# Mutating a minibinder against holo-[acyl-carrier-protein] synthase

The target is holo-[acyl-carrier-protein] synthase from Candidatus Cloacimonadota, possibly just one domain of it: MIIGIGVDIVQIERVRKLVENYSEFMHQVFTAREIEFCQAKADSASSYAARFAAKEAMMKALSTGWNEKVNWLDIEVINEEQGNPILKIKGRTLRLMKKMGVYQTHLSLSHERDYALAFVVLEGEKLDNRDNDL

The starting design is a 79-residue minibinder: DDDDNEVFLDDTPENQALLEDVVRRVKAAGVPKKKQVKAVKKLLAREFQIANGMSGNDDATLVVFSGRFLYYFYELLEQ

A model of the two together, with the target as the first chain:
Amino acid sequence: MIIGIGVDIVQIERVRKLVENYSEFMHQVFTAREIEFCQAKADSASSYAARFAAKEAMMKALSTGWNEKVNWLDIEVINEEQGNPILKIKGRTLRLMKKMGVYQTHLSLSHERDYALAFVVLEGEKLDNRDNDL
Amino acid sequence: DDDDNEVFLDDTPENQALLEDVVRRVKAAGVPKKKQVKAVKKLLAREFQIANGMSGNDDATLVVFSGRFLYYFYELLEQ
């Protein structure tokens, strides 16, 4: 069942400016592996923006009344061999997902000229607090 | 090397007011734009340490802006 959903849209130009002007932003938000992947792309700005949107969408999907703090670096976007982006979750955020009964994340990324969009669905099964009368 | 020393700043009115004050002080001190991020984060970490009964001397403390508050921080710096 769906445990949570989140969507985020960002201006690519805003993320580009932050990455270019503030190394602290880049390293606070993106893992070393994500930075390496994005810098290898011809359009690095779109790749950074999509990943930022993915992490925002994931944070929104997790914001379901849980009093937990989510670090940007706990959420990593990885491309599979086919090129499909997926979420790899670690640390405190992974523990929160397990408490929520989430066993699968689903990620969709899109961009058009000026904007990047990410959509996250958390699939799982309620462990303790879930109402089964759906 | 101590990654557990994190201060999370949520987008709350109290945290917005604190951030605005800290950014204003850093800019008024004439800190160059390229150094403002580090100066703001260092001052915020110190203020949180002191507010929580600590000495404010732990330079290993990391400030993490959550969600949309990250955008707010960088927009303040750009203005």
């Amino acid at each position: 069942m769906i445990i949570g959903i989140g969507v985020d849209i960002v201006q690519i130009e805003r993320v580009r400016k932050l990455v270019e002007n503030y190394s602290e932003f880049m390293h606070q938000v993106f893992t070393a592996r994500e930075i390496e992947f994005c810098q290898a792309k011809a359009d690095s700005a779109s790749s950074y923006a999509a990943r930022f949107a993915a992490k925002e969408a994931m944070m929104k999907a997790l914001s379901t009344g849980w009093n937990e703090k989510v670090n940007w670096l706990d959420i990593e976007v990885i491309n599979e061999e086919q090129g499909n982006p997926i979420l790899k979750i670690k640390g405190r955020t992974l523990r929160l997902m397990k408490k929520m009964g989430v066993y699968q994340t689903h990620l969709s990324l899109s961009h058009e000229r000026d904007y990047a969009l990410a959509f996250v669905v958390l699939e799982g099964e309620k462990l303790d607090n879930r109402d089964n009368d759906l | 090397d101590d990654d557990d020393n994190e201060v999370f700043l949520d987008d709350t009115p109290e945290n917005q007011a604190l951030l605005e004050d800290v950014v204003r002080r850093v800019k008024a001190a004439g800190v160059p734009k390229k150094k403002q991020v580090k100066a703001v984060k260092k001052l915020l970490a110190r203020e949180f340490q002191i507010a929580n009964g600590m000495s404010g001397n732990d330079d290993a403390t990391l400030v993490v802006f959550s969600g949309r508050f990250l955008y707010y921080f960088y927009e303040l710096l750009e203005q």

The site has a hydrophobic patch, made of target L18, Y22, F25, F52 and W72, with charged residues such as D8, R14, E24 and E56 around it. The binder sets its third helix against this patch. Its second helix meets target Y22 and E24, while its first strand lies against the target loop from K69 to N71.

Every gain, loss and tie below is a computational estimate, and the structures are likewise modelled, not measured. Each variant is built on the best design so far and compared with it. Residues belong to the binder unless marked as the target's.

## The third helix and the loop leading into it

G67, near the start of the third helix, only grazes target E56, M59 and W72. With G67->I, the design ranks lower and is set aside. The variant cannot be placed reliably on the target, so any explanation is a guess, but a branched, nonpolar side chain may be a poor neighbour for the acidic target E56.

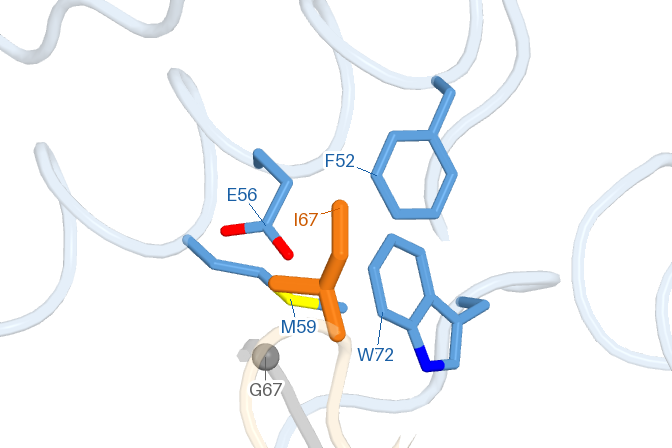
G67->I laid onto the earlier pose, with the old residue in gray, the new one in orange, and target F52, E56, M59 and W72 in blue. Only one of the repeated predictions is pictured each time, with dashes for its possible hydrogen bonds; the discussion ignores those that don't recur across predictions.

The next variant combines V63->I, R68->K and L77->M. R68 forms a salt bridge with target D8, while V63 and L77 brush target Q28 and Y22, respectively. The ranking hardly moves, and the starting design stays. I63 and M77 keep the same light contacts, and K68 gives up the bridge for a faint touch on target E56. Either that bridge is worth little, or a new one between D3 and target R92 makes up for it.

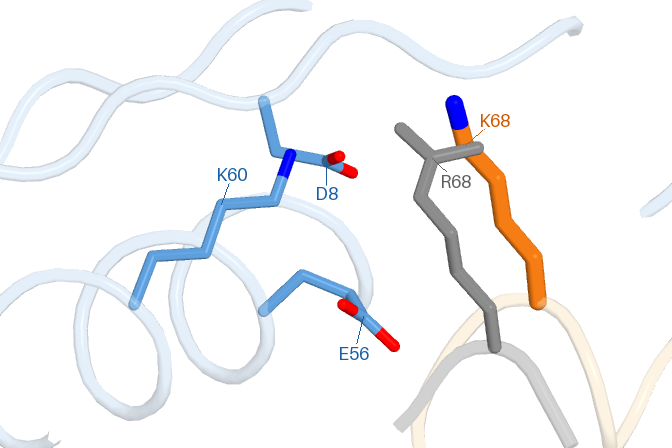
R68->K beside target D8, E56 and K60.

R68->K now comes with Y74->L and E78->I. Besides the R68 bridge, this involves Y74, which rests against target L18, Y22 and F25 and hydrogen-bonds to the F25 backbone, and E78, which packs against and hydrogen-bonds to target Y22. The calculation disfavors the combination, and gives no dependable pose. Since R68->K was tolerated before, the other mutations are the likelier causes, as neither new side chain can form a hydrogen bond.

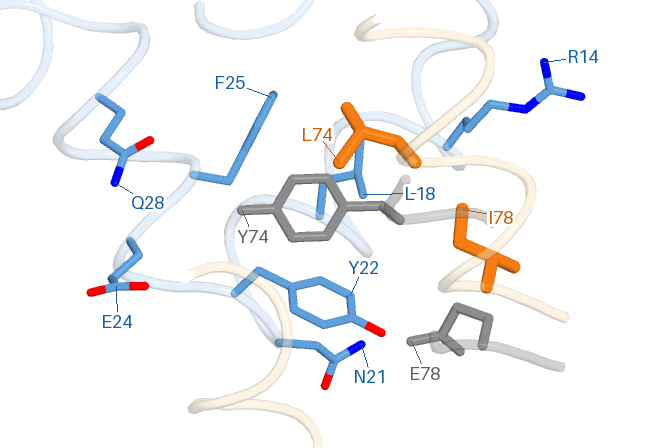
Y74->L and E78->I, with target L18, Y22, F25 and Q28 among the residues drawn.

F65->N, S66->L and R68->Q together alter the entry to the helix. F65 makes a backbone hydrogen bond to target W72, S66 lightly touches that tryptophan, and R68 pairs with target D8. Predicted binding is about the same, so nothing is carried forward. N65 just reaches target N71, and L66 and Q68 have no lasting partner. The backbone bond to target W72 passes to G67, and L70 shifts from target F25 to V29. These and other small rearrangements appear to cancel out.

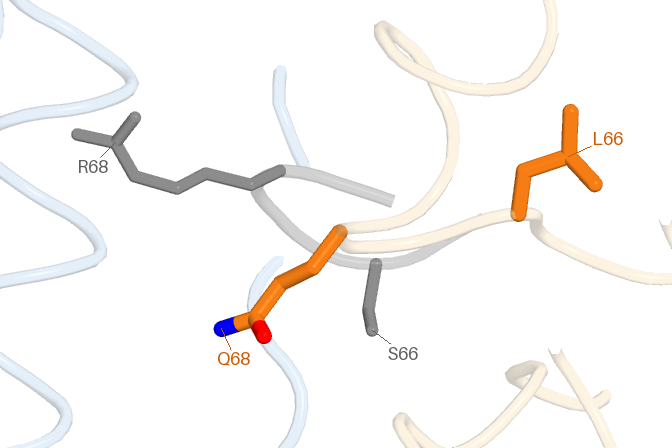
R68->Q and S66->L, with the old binder laid onto the new pose and no target residue near enough to draw.

G67->K again replaces the glycine that skims target E56, M59 and W72. The modelled interface improves greatly, making this the best design so far. K67 lies against target D8, F52, E56 and W72 and forms a salt bridge with D8. Elsewhere, K38 gains contact with target E24 and V64 with target N71, while Y71 leaves target V10. Lysine probably suits this mixed pocket because its hydrocarbon stem can run along the aromatic rings while its charged tip reaches the acids. Isoleucine offers neither the reach nor the charge.

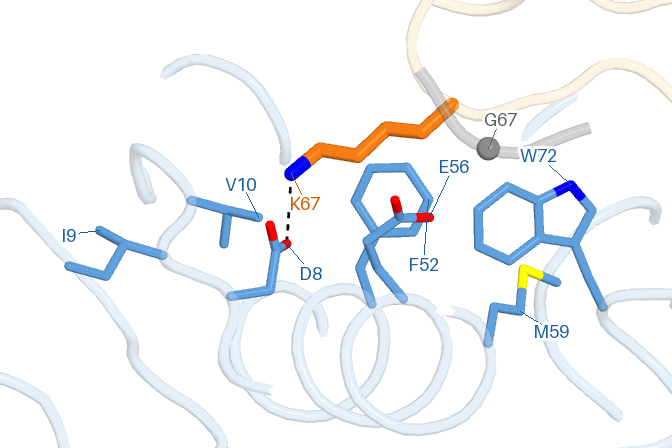
G67->K among target D8, I9, V10, F52, E56, M59 and W72.

With K67 in place, S66->M changes the adjacent loop residue, which has only a glancing contact with target W72. This variant ranks far lower. M66 grazes target E68 and V70, and V64 loses its packing against target N71, which hardly explains so large a drop. Leucine was tolerated here among different neighbours, so a simple ban on bulk does not fit either.

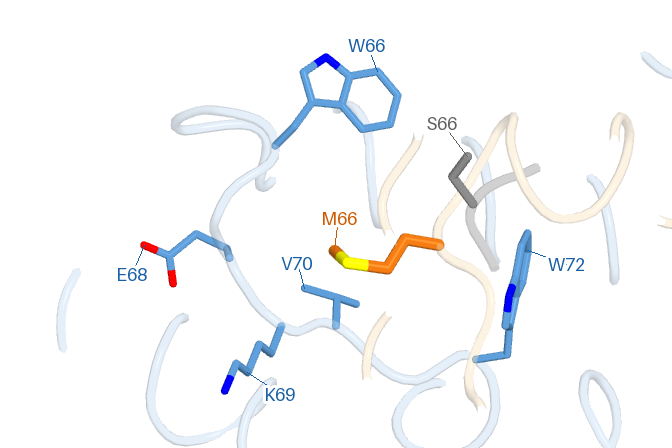
S66->M near target W66, E68, K69, V70 and W72.

The following variant carries K67->G, Y74->F and E78->D. K67 fills the pocket by target D8 and F52, Y74 covers target L18, Y22 and F25 and bonds to the F25 backbone, and E78 hydrogen-bonds to target Y22. It is predicted to bind much worse, and its placement is uncertain. Undoing the lysine could be enough to account for this, so the cost of removing the tyrosine hydroxyl or shortening the acid is unknown.

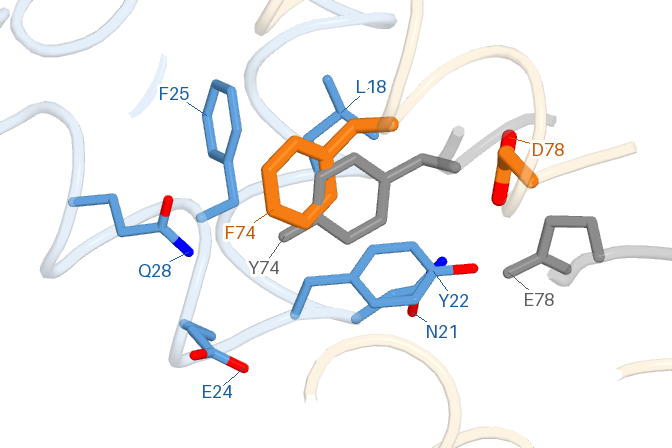
Y74->F and E78->D facing target L18, N21, Y22, E24, F25 and Q28.

## The charged rim at target E24 and R14

K38, on the second helix, leans against target E24. K38->T leaves the ranking essentially unchanged, and lysine is retained. The shorter threonine scarcely reaches the glutamate, suggesting that this contact contributes little.

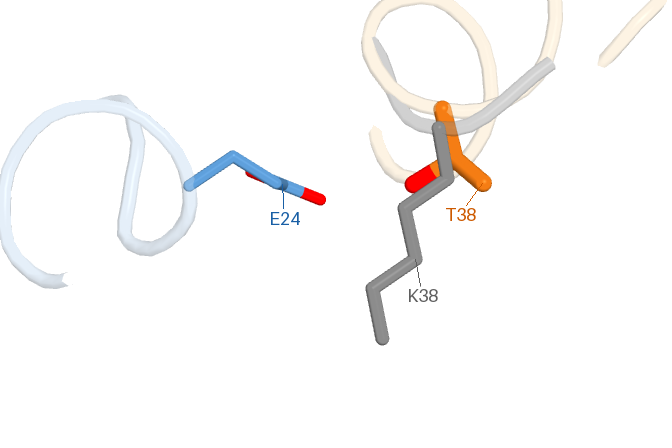
K38->T next to target E24.

On the third helix, E75->G replaces a residue that forms a salt bridge with target R14. The calculation has no real preference, so E75 stays. Glycine makes no persistent target contact. Salt bridges at the edge of an interface often add little, because water solvates the separated charges well, and that may apply here.

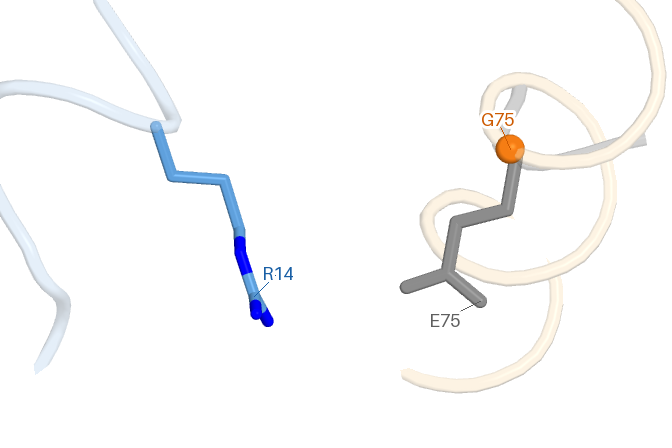
E75->G opposite target R14.

K38->R puts a different positive side chain in place of the lysine lying against target E24. The result is a tie, and the mutation is not kept. R38 has no stable target partner, and F8 loses its packing against target N71, apparently at little cost.

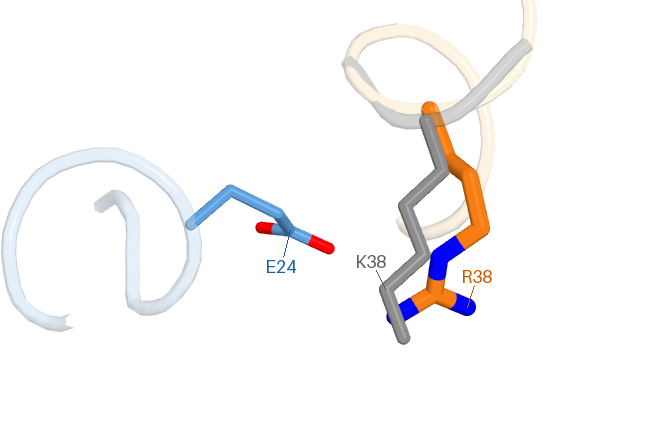
K38->R with target E24.

## The loop facing target V70 and W72, and the flanking helices

F65->N is now tested alone, at the loop residue whose backbone hydrogen-bonds to target W72. It ranks higher and becomes the best design so far. N65 itself only brushes target M59, V70 and W72, but its surroundings adjust. V64 takes over the backbone bond to target W72, V63 replaces V64 against target N71, and D10 forms a salt bridge with target K69, while K67 comes off target W72. Removing the phenyl ring may let the loop settle more comfortably. The same mutation was part of a neutral variant before K67 arrived, so its benefit seems to depend on context.

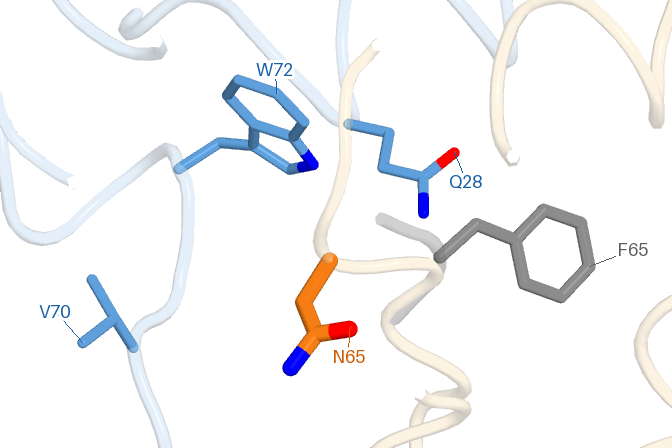
F65->N alongside target Q28, V70 and W72.

D4->E, N65->R and E78->H are made together. D4 skims target R92, N65 has the light contacts just described, and E78 hydrogen-bonds to target Y22. The modelled interface neither improves nor deteriorates appreciably, and none is adopted. R65 packs against target M59 and W72 and bonds to the backbone of target E68 and V70. E4 behaves like D4, H78 loses the hydrogen bond, and the bridge from D10 to target K69 disappears. Gains at one position may be offset at others.

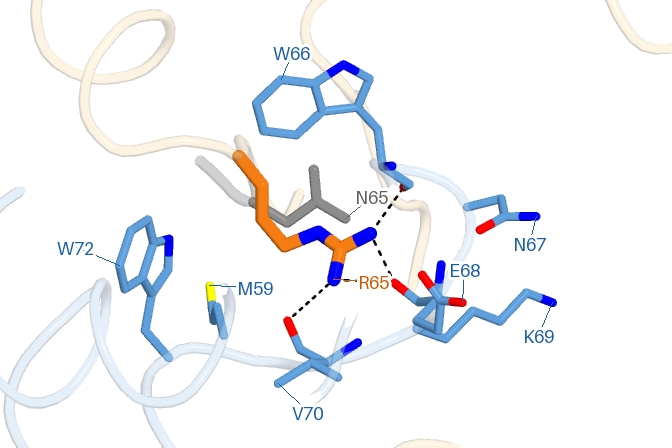
N65->R with target M59, W72 and the stretch from W66 to V70.

Next come Q16->R, K41->Q and V64->I. Q16, on the first helix, has no regular target contact, K41 is in slight contact with target E24 and Q28, and V64 holds the backbone bond to target W72. The calculation favors this variant, and all three mutations enter the best design so far. Each new residue keeps its predecessor's contact pattern. N65 gains a hydrogen bond to the backbone of target V70, while K38 loses a salt bridge with target E24. A better-seated loop is plausible, but no single mutation can be credited.

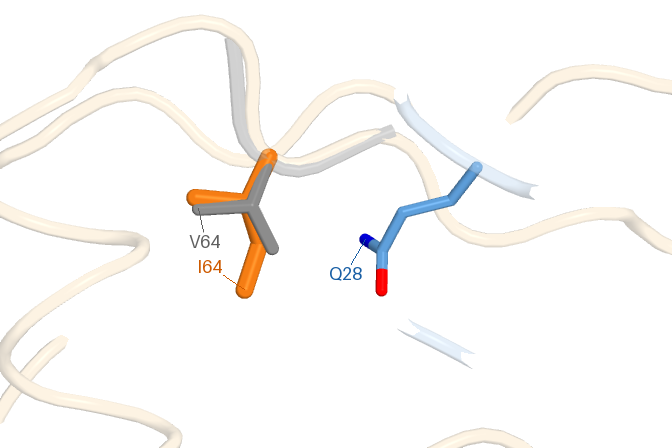
V64->I shown with target Q28.

I64->V is then combined with E75->F and E78->Q. Beforehand, I64 bonds through its backbone to target W72, E75 pairs with target R14, and E78 only grazes target Y22. The variant ranks about level and is not taken forward. V64 keeps the backbone bond, F75 finds no steady partner, and Q78 stays marginal. N65 loses its bond to target V70 as Q41 gains one to target Q28. The tie cautions against attributing the previous gain to isoleucine alone.

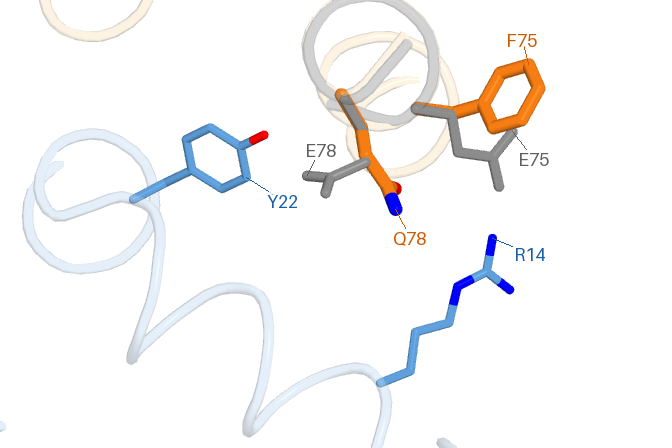
E78->Q and E75->F near target R14 and Y22.

## The helix face over target L18, F25 and F52

V37->N, K67->I and L70->W change three packed positions. V37 sits against target Y22 and E24, and L70 against target F25, F52 and W72. K67 by now contacts target D8, V10, F52 and E56, bridging to D8 and hydrogen-bonding to the backbone of target I9. The modelled interface deteriorates sharply. N37 hydrogen-bonds to target E24, but I67 makes only nonpolar contacts, with target L18 and F52, and W70 retains only target F25. Y71 also comes away from target F52. Lost polar anchoring and an oversized ring at position 70 could both contribute.

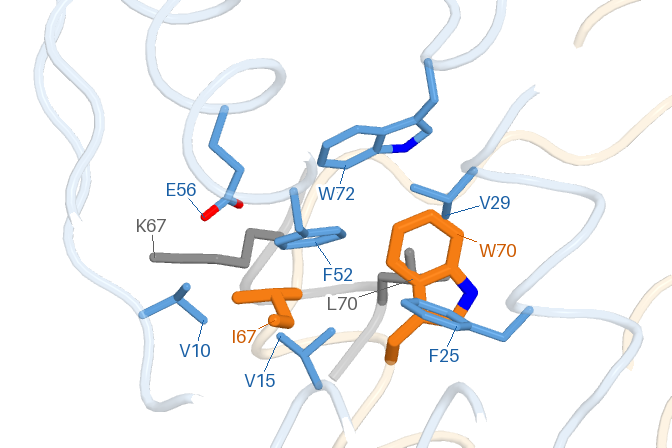
K67->I and L70->W amid target V10, V15, F25, V29, F52, E56 and W72.

Y74->R exchanges the tyrosine that lies across target L18, Y22 and F25 and hydrogen-bonds to target Q28 and the F25 backbone. Predicted binding is far worse. R74 still packs against the same residues, but it also reaches target K17 and bonds to that backbone instead. Y71 loses target L18, and new packing by V37, F73 and L77 does not compensate. The site seems to prefer a rigid ring with a well-placed hydroxyl, and touching the same neighbours with a flexible, charged chain is a poor substitute.

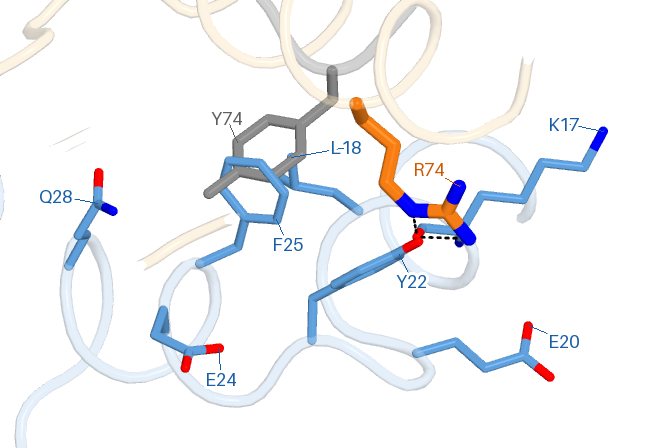
Y74->R surrounded by target K17, L18, E20, Y22, E24, F25 and Q28.

Another variant brings together K67->N, Y71->Q and Y74->K. K67 and Y74 start with the contacts given above, and Y71 rests on target R14, L18 and F52. It ranks much lower, with no trustworthy pose to inspect. Presumably asparagine is too short and lacks the charge to pair with target D8, and removing both rings leaves the hydrophobic patch poorly covered, though these effects cannot be separated.

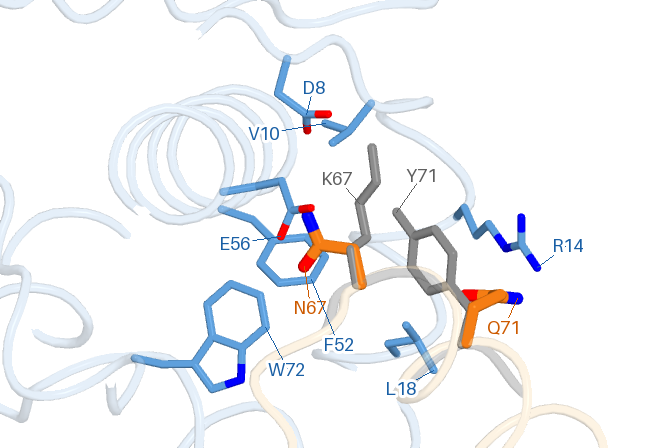
K67->N and Y71->Q laid onto the earlier pose, with target D8, V10, R14, L18, F52, E56 and W72.

## The second helix at target E24

K38->N revisits the lysine that still lies against target E24. The calculation finds little difference, and K38 remains. Like threonine, asparagine makes only fleeting contact with the glutamate, which again seems to matter little.

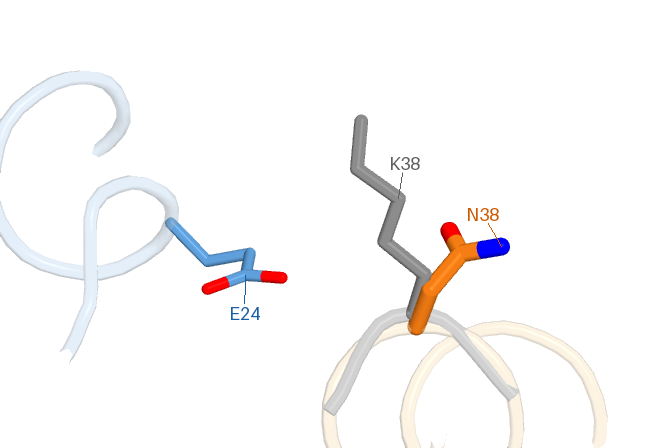
K38->N beside target E24.

K38->Q puts a longer amide at that same contact with target E24. The rank holds about steady, so this mutation is also left out. Q38 both packs against the glutamate and hydrogen-bonds to it. With lysine, threonine, arginine, asparagine and glutamine all comparable, position 38 looks permissive, and an extra hydrogen bond there brings no evident reward.

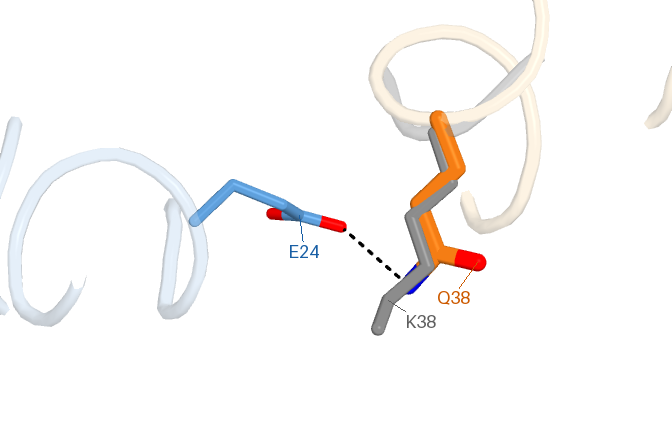
K38->Q facing target E24.

## What this target wants from a binder

The best design overall carries Q16->R, K41->Q, V64->I, F65->N and G67->K. It ranks far higher than the start, and its interface is predicted with confidence.

Its sequence is: DDDDNEVFLDDTPENRALLEDVVRRVKAAGVPKKKQVKAVQKLLAREFQIANGMSGNDDATLVINSKRFLYYFYELLEQ

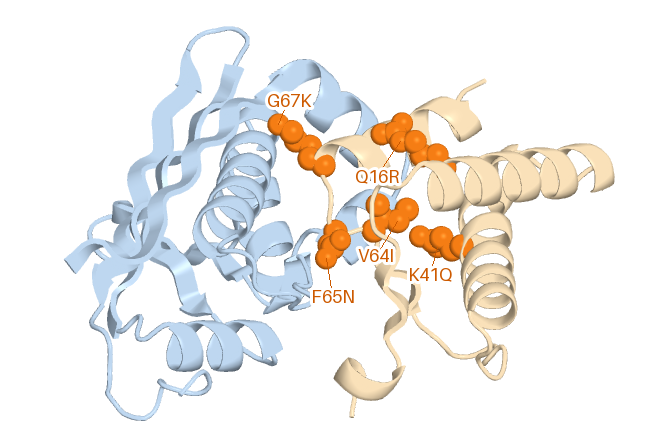
The whole final complex, with the target in pale blue, the binder in pale orange, and side chains that differ from the start as orange spheres.

The predictions favor an interface carried by the third helix. The clearest preference is lysine at position 67, long enough to pack against target V10 and F52 and charged to pair with target D8. Position 74 favors tyrosine, which combines ring packing with hydrogen bonds to target Q28 and the F25 backbone. L70 and Y71 complete the hydrophobic face and are sensible to keep, although they were changed only alongside other mutations.

In the preceding loop, the calculation favors asparagine over phenylalanine at 65 once K67 is present. The best model has a backbone hydrogen bond from position 64 to target W72, with E6 and F8 supporting the contact around target N71. Positions 38 and 75 tolerate substitution, as do 68 and 78 in some combinations, so their polar contacts appear to be secondary.

The changes to avoid, going by these predictions, are glycine or isoleucine at 67, methionine at 66, arginine at 74, and combinations that strip the aromatic rings from the helix face.